User: One lysine stands out on the helical face of this target, a GYD domain-containing protein from Pseudomonadota, because several nanobody residues gather around it. How is the starting design arranged there?

Target sequence: MSYVTVSNWNLESWDDSMLGIAQDKFVPMIQALGATTVSMVRTGDLSMMVVTHYPDGETAKIAAEKISEIRSEAAAEFSMSLVSVQAGEVLASG

Starting nanobody (VHH): QVQLQESGGGLVQAGGSLRLSCAASGNLAGIGAVGWYRQAPGKEREFVAAIFRGGSTDYADSVKGRFTISRDNAKNTVYLQMNSLKPEDTAVYYCASLSMKYWGQGTQVTVSS

The predicted pose of the binder on its target:
Amino acid sequence: MSYVTVSNWNLESWDDSMLGIAQDKFVPMIQALGATTVSMVRTGDLSMMVVTHYPDGETAKIAAEKISEIRSEAAAEFSMSLVSVQAGEVLASG
Amino acid sequence: QVQLQESGGGLVQAGGSLRLSCAASGNLAGIGAVGWYRQAPGKEREFVAAIFRGGSTDYADSVKGRFTISRDNAKNTVYLQMNSLKPEDTAVYYCASLSMKYWGQGTQVTVSS
Repeated sequence: MSYVTVSNWNLESWDDSMLGIAQDKFVPMIQALGATTVSMVRTGDLSMMVVTHYPDGETAKIAAEKISEIRSEAAAEFSMSLVSVQAGEVLASG
Repeated sequence: QVQLQESGGGLVQAGGSLRLSCAASGNLAGIGAVGWYRQAPGKEREFVAAIFRGGSTDYADSVKGRFTISRDNAKNTVYLQMNSLKPEDTAVYYCASLSMKYWGQGTQVTVSS
């Protein structure tokens, strides 16, 4: 069954370069770890959500340690802080 | 702040090999992941390979089995060994980490048929 992780972030400020770096560096790197899609979603003026789909929970589990390293770099680069991470199997989709 | 600089590009015949170097100005061991990306004329930048602080690696499907990324923390350097080069590997190659907001100038790799 496919698997999703959701991370929520607070930003100190919005940095216009974030979109280019996300598209050119973060998304391809996370996809190389086995993610099928990666979406960075603006949820407020200084908040965002990263939604990552995997083909299964084992792929997500193997990726988790490397994702922690990527999250640490993103936090430093964009002056943002991790609020929460949730993850689970996809029970239904369309 | 760690800065990364690429070198080792050049002209090579198809089937040949090159090794690119990515020299760090600071402590490479503190960087979570270093990646190589490439951009051919008229195309978007694409992911090539990454190496993580723990030593694990990931590759784009188009280079798996031909390219090997490695890191030498004592020399503060990440390497990309490129074997069995094809004309479609022709591009400017960039190394980068997520802690850097900017792309450098890169190193040109040209593979002639």

Expert: That is the target's Lys25, with each chain numbered sequentially rather than by an antibody scheme. The binder's Tyr37, Ala96 and Trp103 pack against it, while Tyr37, Ser97 and Met100 form hydrogen bonds with it. Nearby, the binder's framework Phe47 covers the target's Pro28, Met29 and Ala32. Every structure and outcome here is computed, and none is measured. Each step is compared with the baseline, the best design up to that point.

User: What does A50H do in CDR2?

Expert: It is predicted to be very harmful. The binder's Ala50 only grazes the target's Met29, and with histidine there is no reliable model of the complex. A larger, polar ring may not fit beside that methionine, so the starting design remains the baseline.

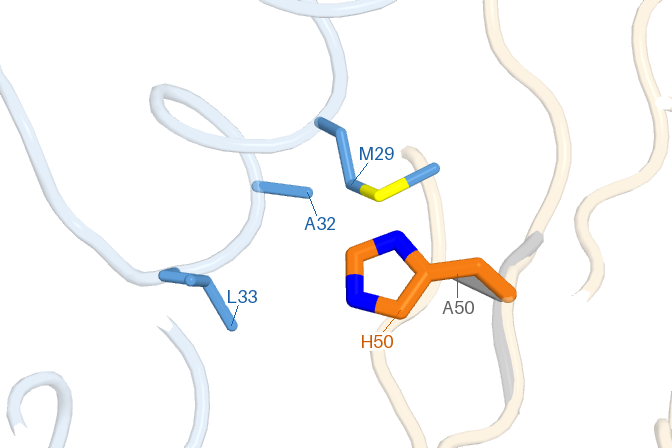
A50H overlaid near the target's Met29, Ala32 and Leu33, with the old side chain gray, the new one orange and target residues blue. Only one of the repeated predictions is pictured each time, with dashes for its possible hydrogen bonds; the text follows the consensus of the predictions, so the two can differ.

User: And L98G, in CDR3?

Expert: That ranks far lower. The binder's Leu98 rests against the target's Phe26 and Glu73, whereas the glycine variant has no dependable placement. Removing the side chain probably takes away nonpolar packing and may also loosen the loop.

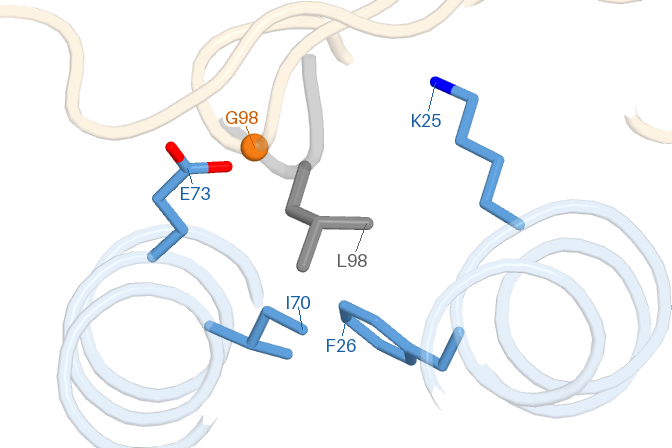
L98G overlaid beside the target's Lys25, Phe26, Ile70 and Glu73.

User: How does F52E fare?

Expert: It ranks much lower, leaving the binding mode uncertain. In CDR2, Phe52 lies against the target's Met29, Glu69 and Ile70. Glutamate would bring a negative charge next to two hydrophobic side chains and another acid, a likely mismatch.

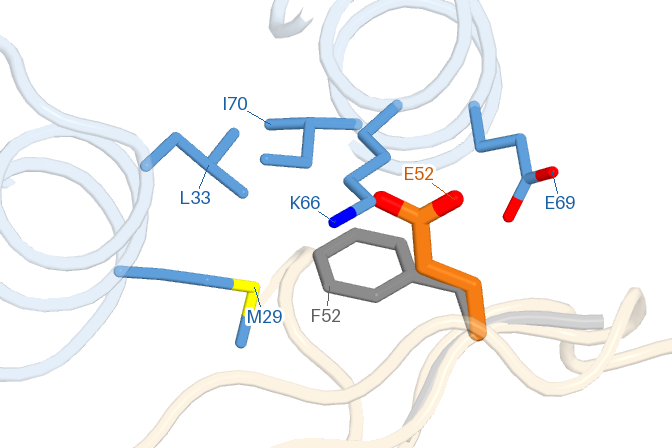
F52E overlaid among the target's Met29, Glu69 and Ile70.

User: What about A33I+F52L+L98G?

Expert: The combination is predicted to be strongly harmful, and no trustworthy complex emerges. In the baseline, CDR1's Ala33 makes a backbone hydrogen bond to the target's Glu73, while the binder's Phe52 and Leu98 supply packing. L98G alone already causes a large drop, so this step says little about the other two substitutions.

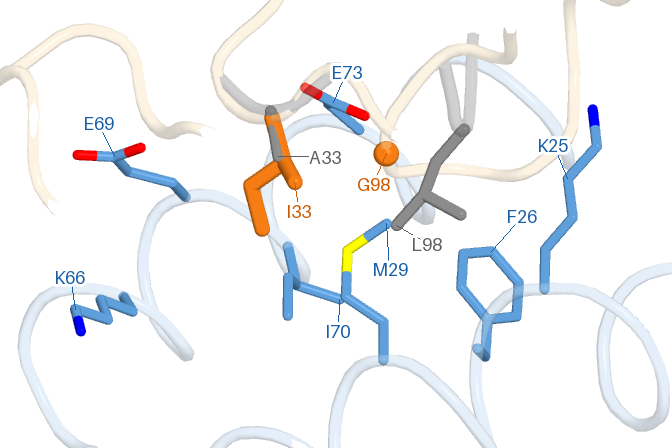
L98G and A33I overlaid near the target's Phe26, Met29, Ile70 and Glu73.

User: What happens with G32F in CDR1?

Expert: The design ranks far lower. The binder's Gly32 just brushes the target's Glu73, and the phenylalanine variant cannot be placed with confidence. The ring may crowd the helix, or the loop may need glycine's backbone freedom.

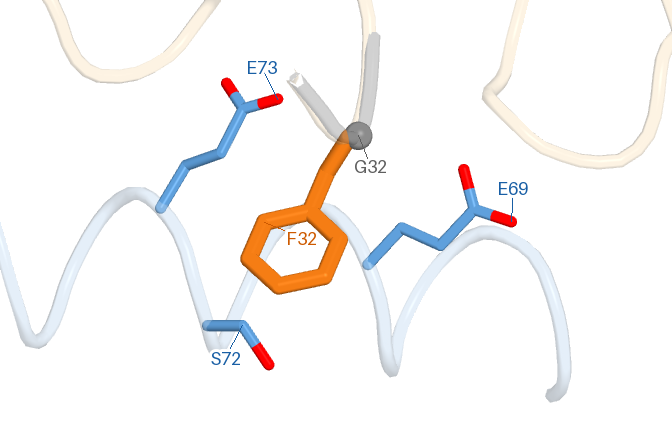
G32F overlaid beside the target's Glu69, Ser72 and Glu73.

User: How does I31V+A33G+S97F compare?

Expert: It also ranks far lower, with no clear docking arrangement. The binder's Ile31 has no lasting target contact, while Ala33 and Ser97 form backbone hydrogen bonds to the target's Glu73 and Lys25, respectively. Side-chain changes could disturb those bonds by reshaping the loops, but no single substitution can be blamed.

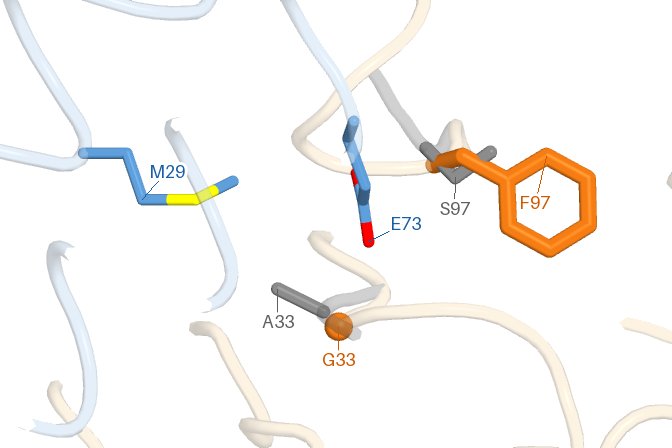
A33G and S97F overlaid, with the target's Met29 and Glu73.

User: And F52R+R53Y+S97H?

Expert: This set is predicted to be very harmful, and its position on the target is unresolved. It swaps the binder's Phe52 ring for a charge and alters Ser97, whose backbone bonds to the target's Lys25. The binder's Arg53 has no steady partner in this baseline. Losing the ring is a plausible cause, though it is not isolated here.

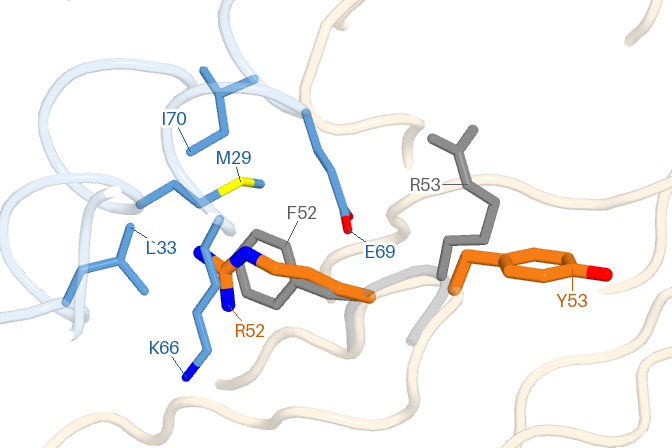
F52R and R53Y overlaid near the target's Met29, Lys66, Glu69 and Ile70.

User: What comes of I31N+S56Y+L98V?

Expert: It ranks much lower, again without a credible complex. Of these binder residues, only Leu98 has steady target contacts in the baseline. Valine is hydrophobic but shorter, and may not reach the target's Phe26, although the other two substitutions could contribute.

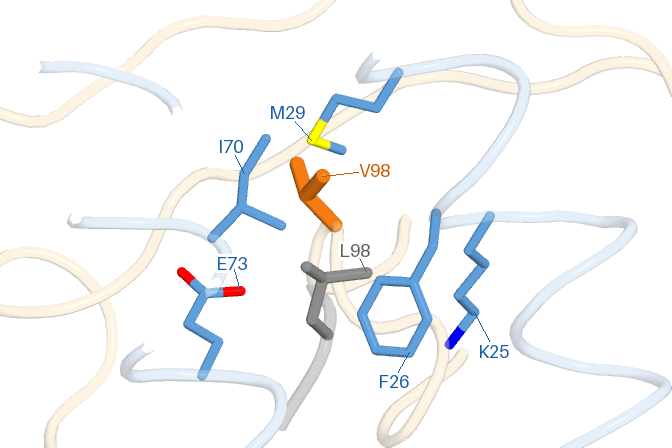
L98V overlaid beside the target's Lys25, Phe26, Met29 and Glu73.

User: What does A50P do?

Expert: The prediction is a large harmful effect. The light touch of the binder's Ala50 on the target's Met29 gives way to an uncertain pose. Proline removes a backbone hydrogen-bond donor and could distort the strand. Taken with A50H, this suggests the position tolerates little change.

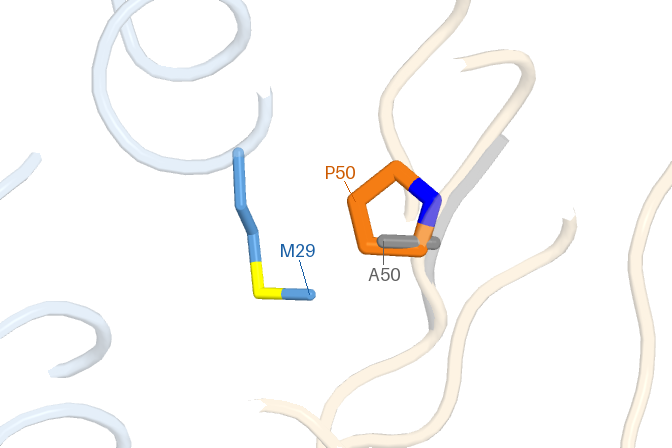
A50P overlaid next to the target's Met29.

User: How about D58F in CDR2?

Expert: It ranks far higher and becomes the baseline. The binder's Asp58 forms a salt bridge with the target's Lys66, whereas Phe58 packs against Met29, Ala32, Leu33 and that same lysine. Covering this largely nonpolar patch appears to be worth more than the charge pair. Elsewhere, the binder's Ser99 gains a hydrogen bond to the target's Glu77, and Ser97 loses its backbone bond to the target's Lys25.

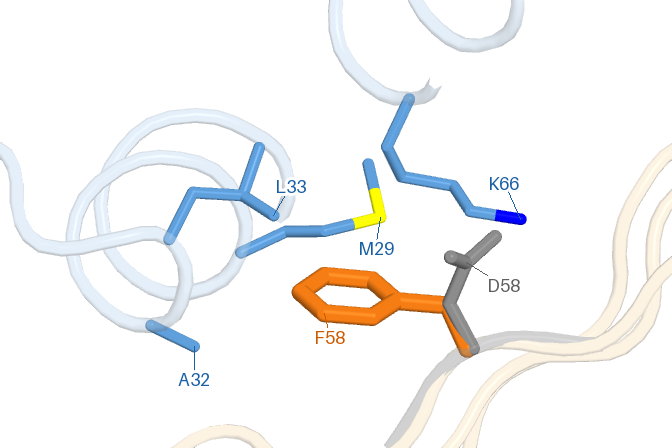
D58F with the target's Met29, Ala32, Leu33 and Lys66, the old binder overlaid on the new pose.

User: With that baseline, what does L98A do?

Expert: It is predicted to be severely harmful and is not kept. The binder's Leu98 now lies against the target's Phe26 and Met29, and with alanine the complex cannot be modelled reliably. Every variant that shortens this leucine ranks far lower, suggesting that its reach matters.

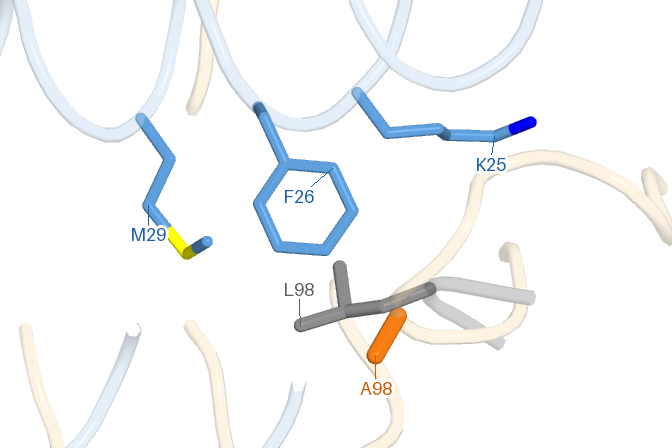
L98A overlaid beside the target's Lys25, Phe26 and Met29.

User: And A33I by itself?

Expert: It is predicted to be helpful and joins D58F in the baseline. The binder's Ala33 touches the target's Glu73 and bonds to it through the backbone. Ile33 gives up that bond but packs on both Glu73 and Ile70, probably filling nonpolar space that alanine cannot.

The surrounding contacts shift too. The binder's Leu98 reaches the target's Phe78, Lys101 forms a salt bridge with the target's Asp15, and Ser99 replaces Gly32 in making a backbone bond to the target's Glu77. The binder's Phe52 loses contact with the target's Met29 and Glu73.

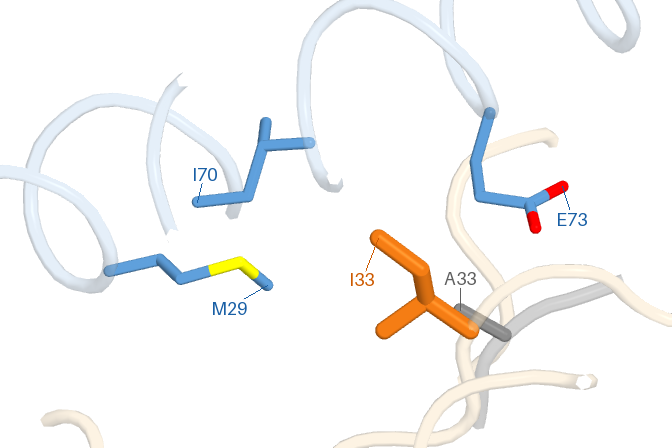
A33I with the target's Met29, Ile70 and Glu73.

User: What is the effect of F52W+S56T+S99A?

Expert: It ranks far lower, so the baseline stands. The binder's Trp52 keeps phenylalanine's packing on the target's Lys66, Glu69 and Ile70 and adds a hydrogen bond to Glu69. However, the binder's Thr56 trades serine's bond to Glu69 for contact with Lys66, and Ala99 still touches the target's Glu77 but loses both the hydrogen bonding to it and the contact with Phe78.

The binder's Leu98 also leaves the target's Phe78, while Phe58 exchanges the target's Met29 for Ala32. The lost bonds and packing may explain the drop, but the three substitutions cannot be separated.

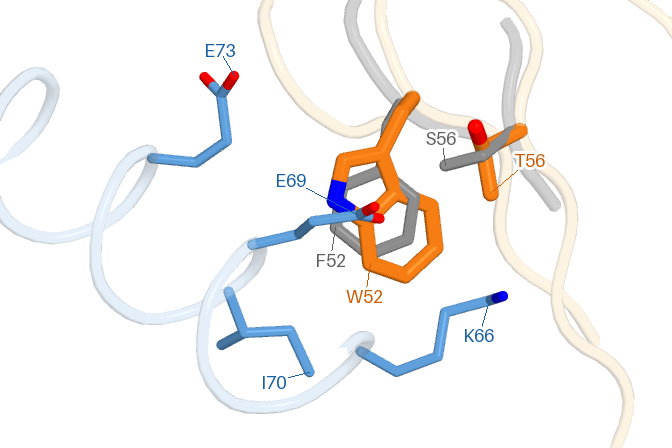
F52W and S56T with the target's Lys66, Glu69, Ile70 and Glu73.

User: What about S56H?

Expert: This one ranks lower and is set aside. Like serine, the binder's His56 forms a hydrogen bond with the target's Glu69, and it adds packing against that residue. The contacts do not explain the decline.

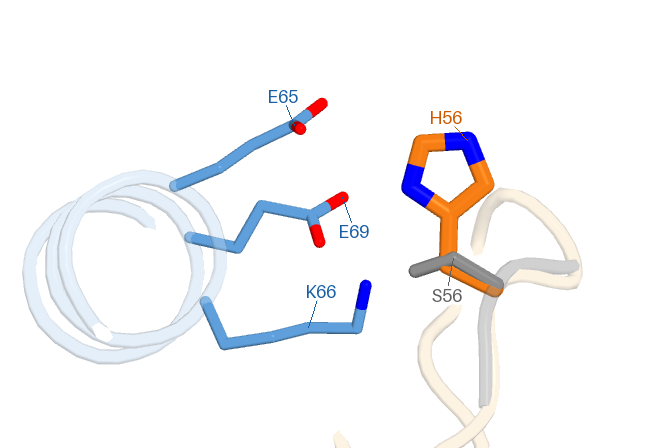
S56H with the target's Glu65, Lys66 and Glu69.

User: How does F52L do alone?

Expert: It is predicted to be harmful, so the binder keeps Phe52. That ring spans the target's Lys66, Glu69 and Ile70, while leucine meets Glu69 and Glu73. Hydrophobicity alone seems insufficient, and the ring's shape and reach to Ile70 may be what count.

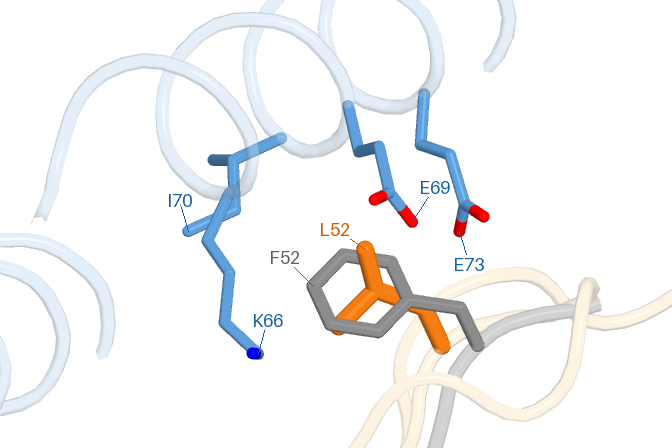
F52L with the target's Lys66, Glu69, Ile70 and Glu73.

User: And R53K?

Expert: It is predicted to be harmless, ranking about level with the baseline, which stays as it is. The binder's Arg53 now forms a salt bridge with the target's Glu73, which lysine scarcely contacts. That bridge seems to add little, at least while the positive charge remains.

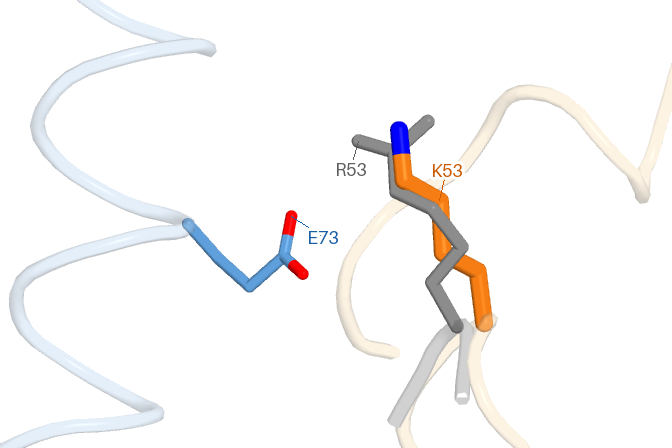
R53K with the target's Glu73.

User: What does G54S+F58I+K101P do?

Expert: It ranks higher, and all three substitutions are carried forward. In CDR2, Ser54 forms a hydrogen bond with the target's Glu69, where glycine has no steady contact. The binder's Ile58 keeps phenylalanine's packing on the target's Met29 and Leu33 but gives up Lys66 and Ile70. In CDR3, Pro101 lacks lysine's salt bridge to the target's Asp15 and its packing on Ser17, and only skims Ser17, Ile21 and Lys25.

The binder's Ile33 and Leu98 both gain contact with the target's Met29, and Ser56 picks up the target's Lys66 as Phe52 releases it. The binder's Leu98 loses the target's Phe78, and Ser99 loses its backbone bond to the target's Glu77. Fuller coverage of Met29 and the new hydrogen bond may outweigh these losses, but the credit belongs to the set.

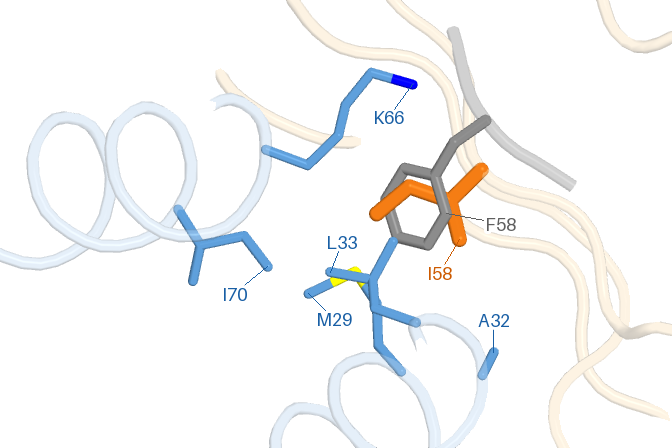
F58I with the target's Met29, Ala32, Leu33, Lys66 and Ile70.

User: Which design is best overall?

Expert: The one carrying A33I+G54S+D58I+K101P relative to the start. It ranks far higher than the starting design and has a confidently predicted interface, though whether it really binds is unknown.

Final sequence: QVQLQESGGGLVQAGGSLRLSCAASGNLAGIGIVGWYRQAPGKEREFVAAIFRSGSTIYADSVKGRFTISRDNAKNTVYLQMNSLKPEDTAVYYCASLSMPYWGQGTQVTVSS

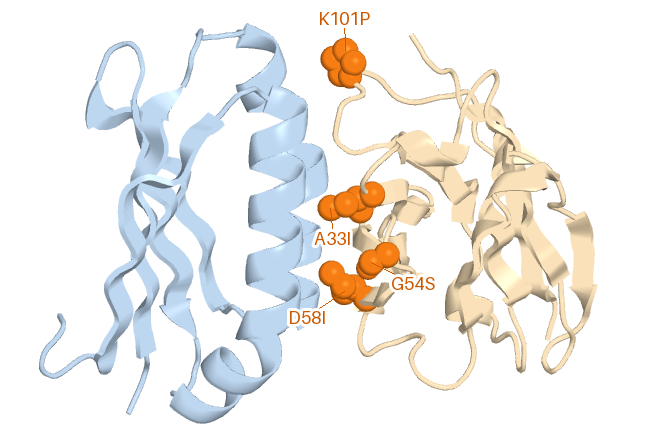
The whole final complex, with the target pale blue, the binder pale orange and side chains that differ from the start as orange spheres.

User: So what does this target want from a binder?

Expert: The predictions favor hydrophobic coverage of the target's Phe26, Met29, Leu33 and Ile70. On the binder, that means isoleucine at 33, phenylalanine at 52, leucine at 98, and phenylalanine or isoleucine rather than aspartate at 58. The binder's Tyr37, Phe47 and Trp103 hold the neighboring helical surface, and the backbones of Met100 and Tyr102 bond to the target's Lys25, though none of these binder positions is varied.

Around that core, the best design uses small polar side chains, with the binder's Ser54 and Ser56 bonding to the target's Glu69 and Ser99 to its Glu77. The salt bridges look more dispensable, and either arginine or lysine serves at binder position 53.

On the binder, the predictions argue against shortening Leu98, putting a charge or leucine at 52, replacing Ala50 with histidine or proline, and placing a bulky ring at 32 or 56.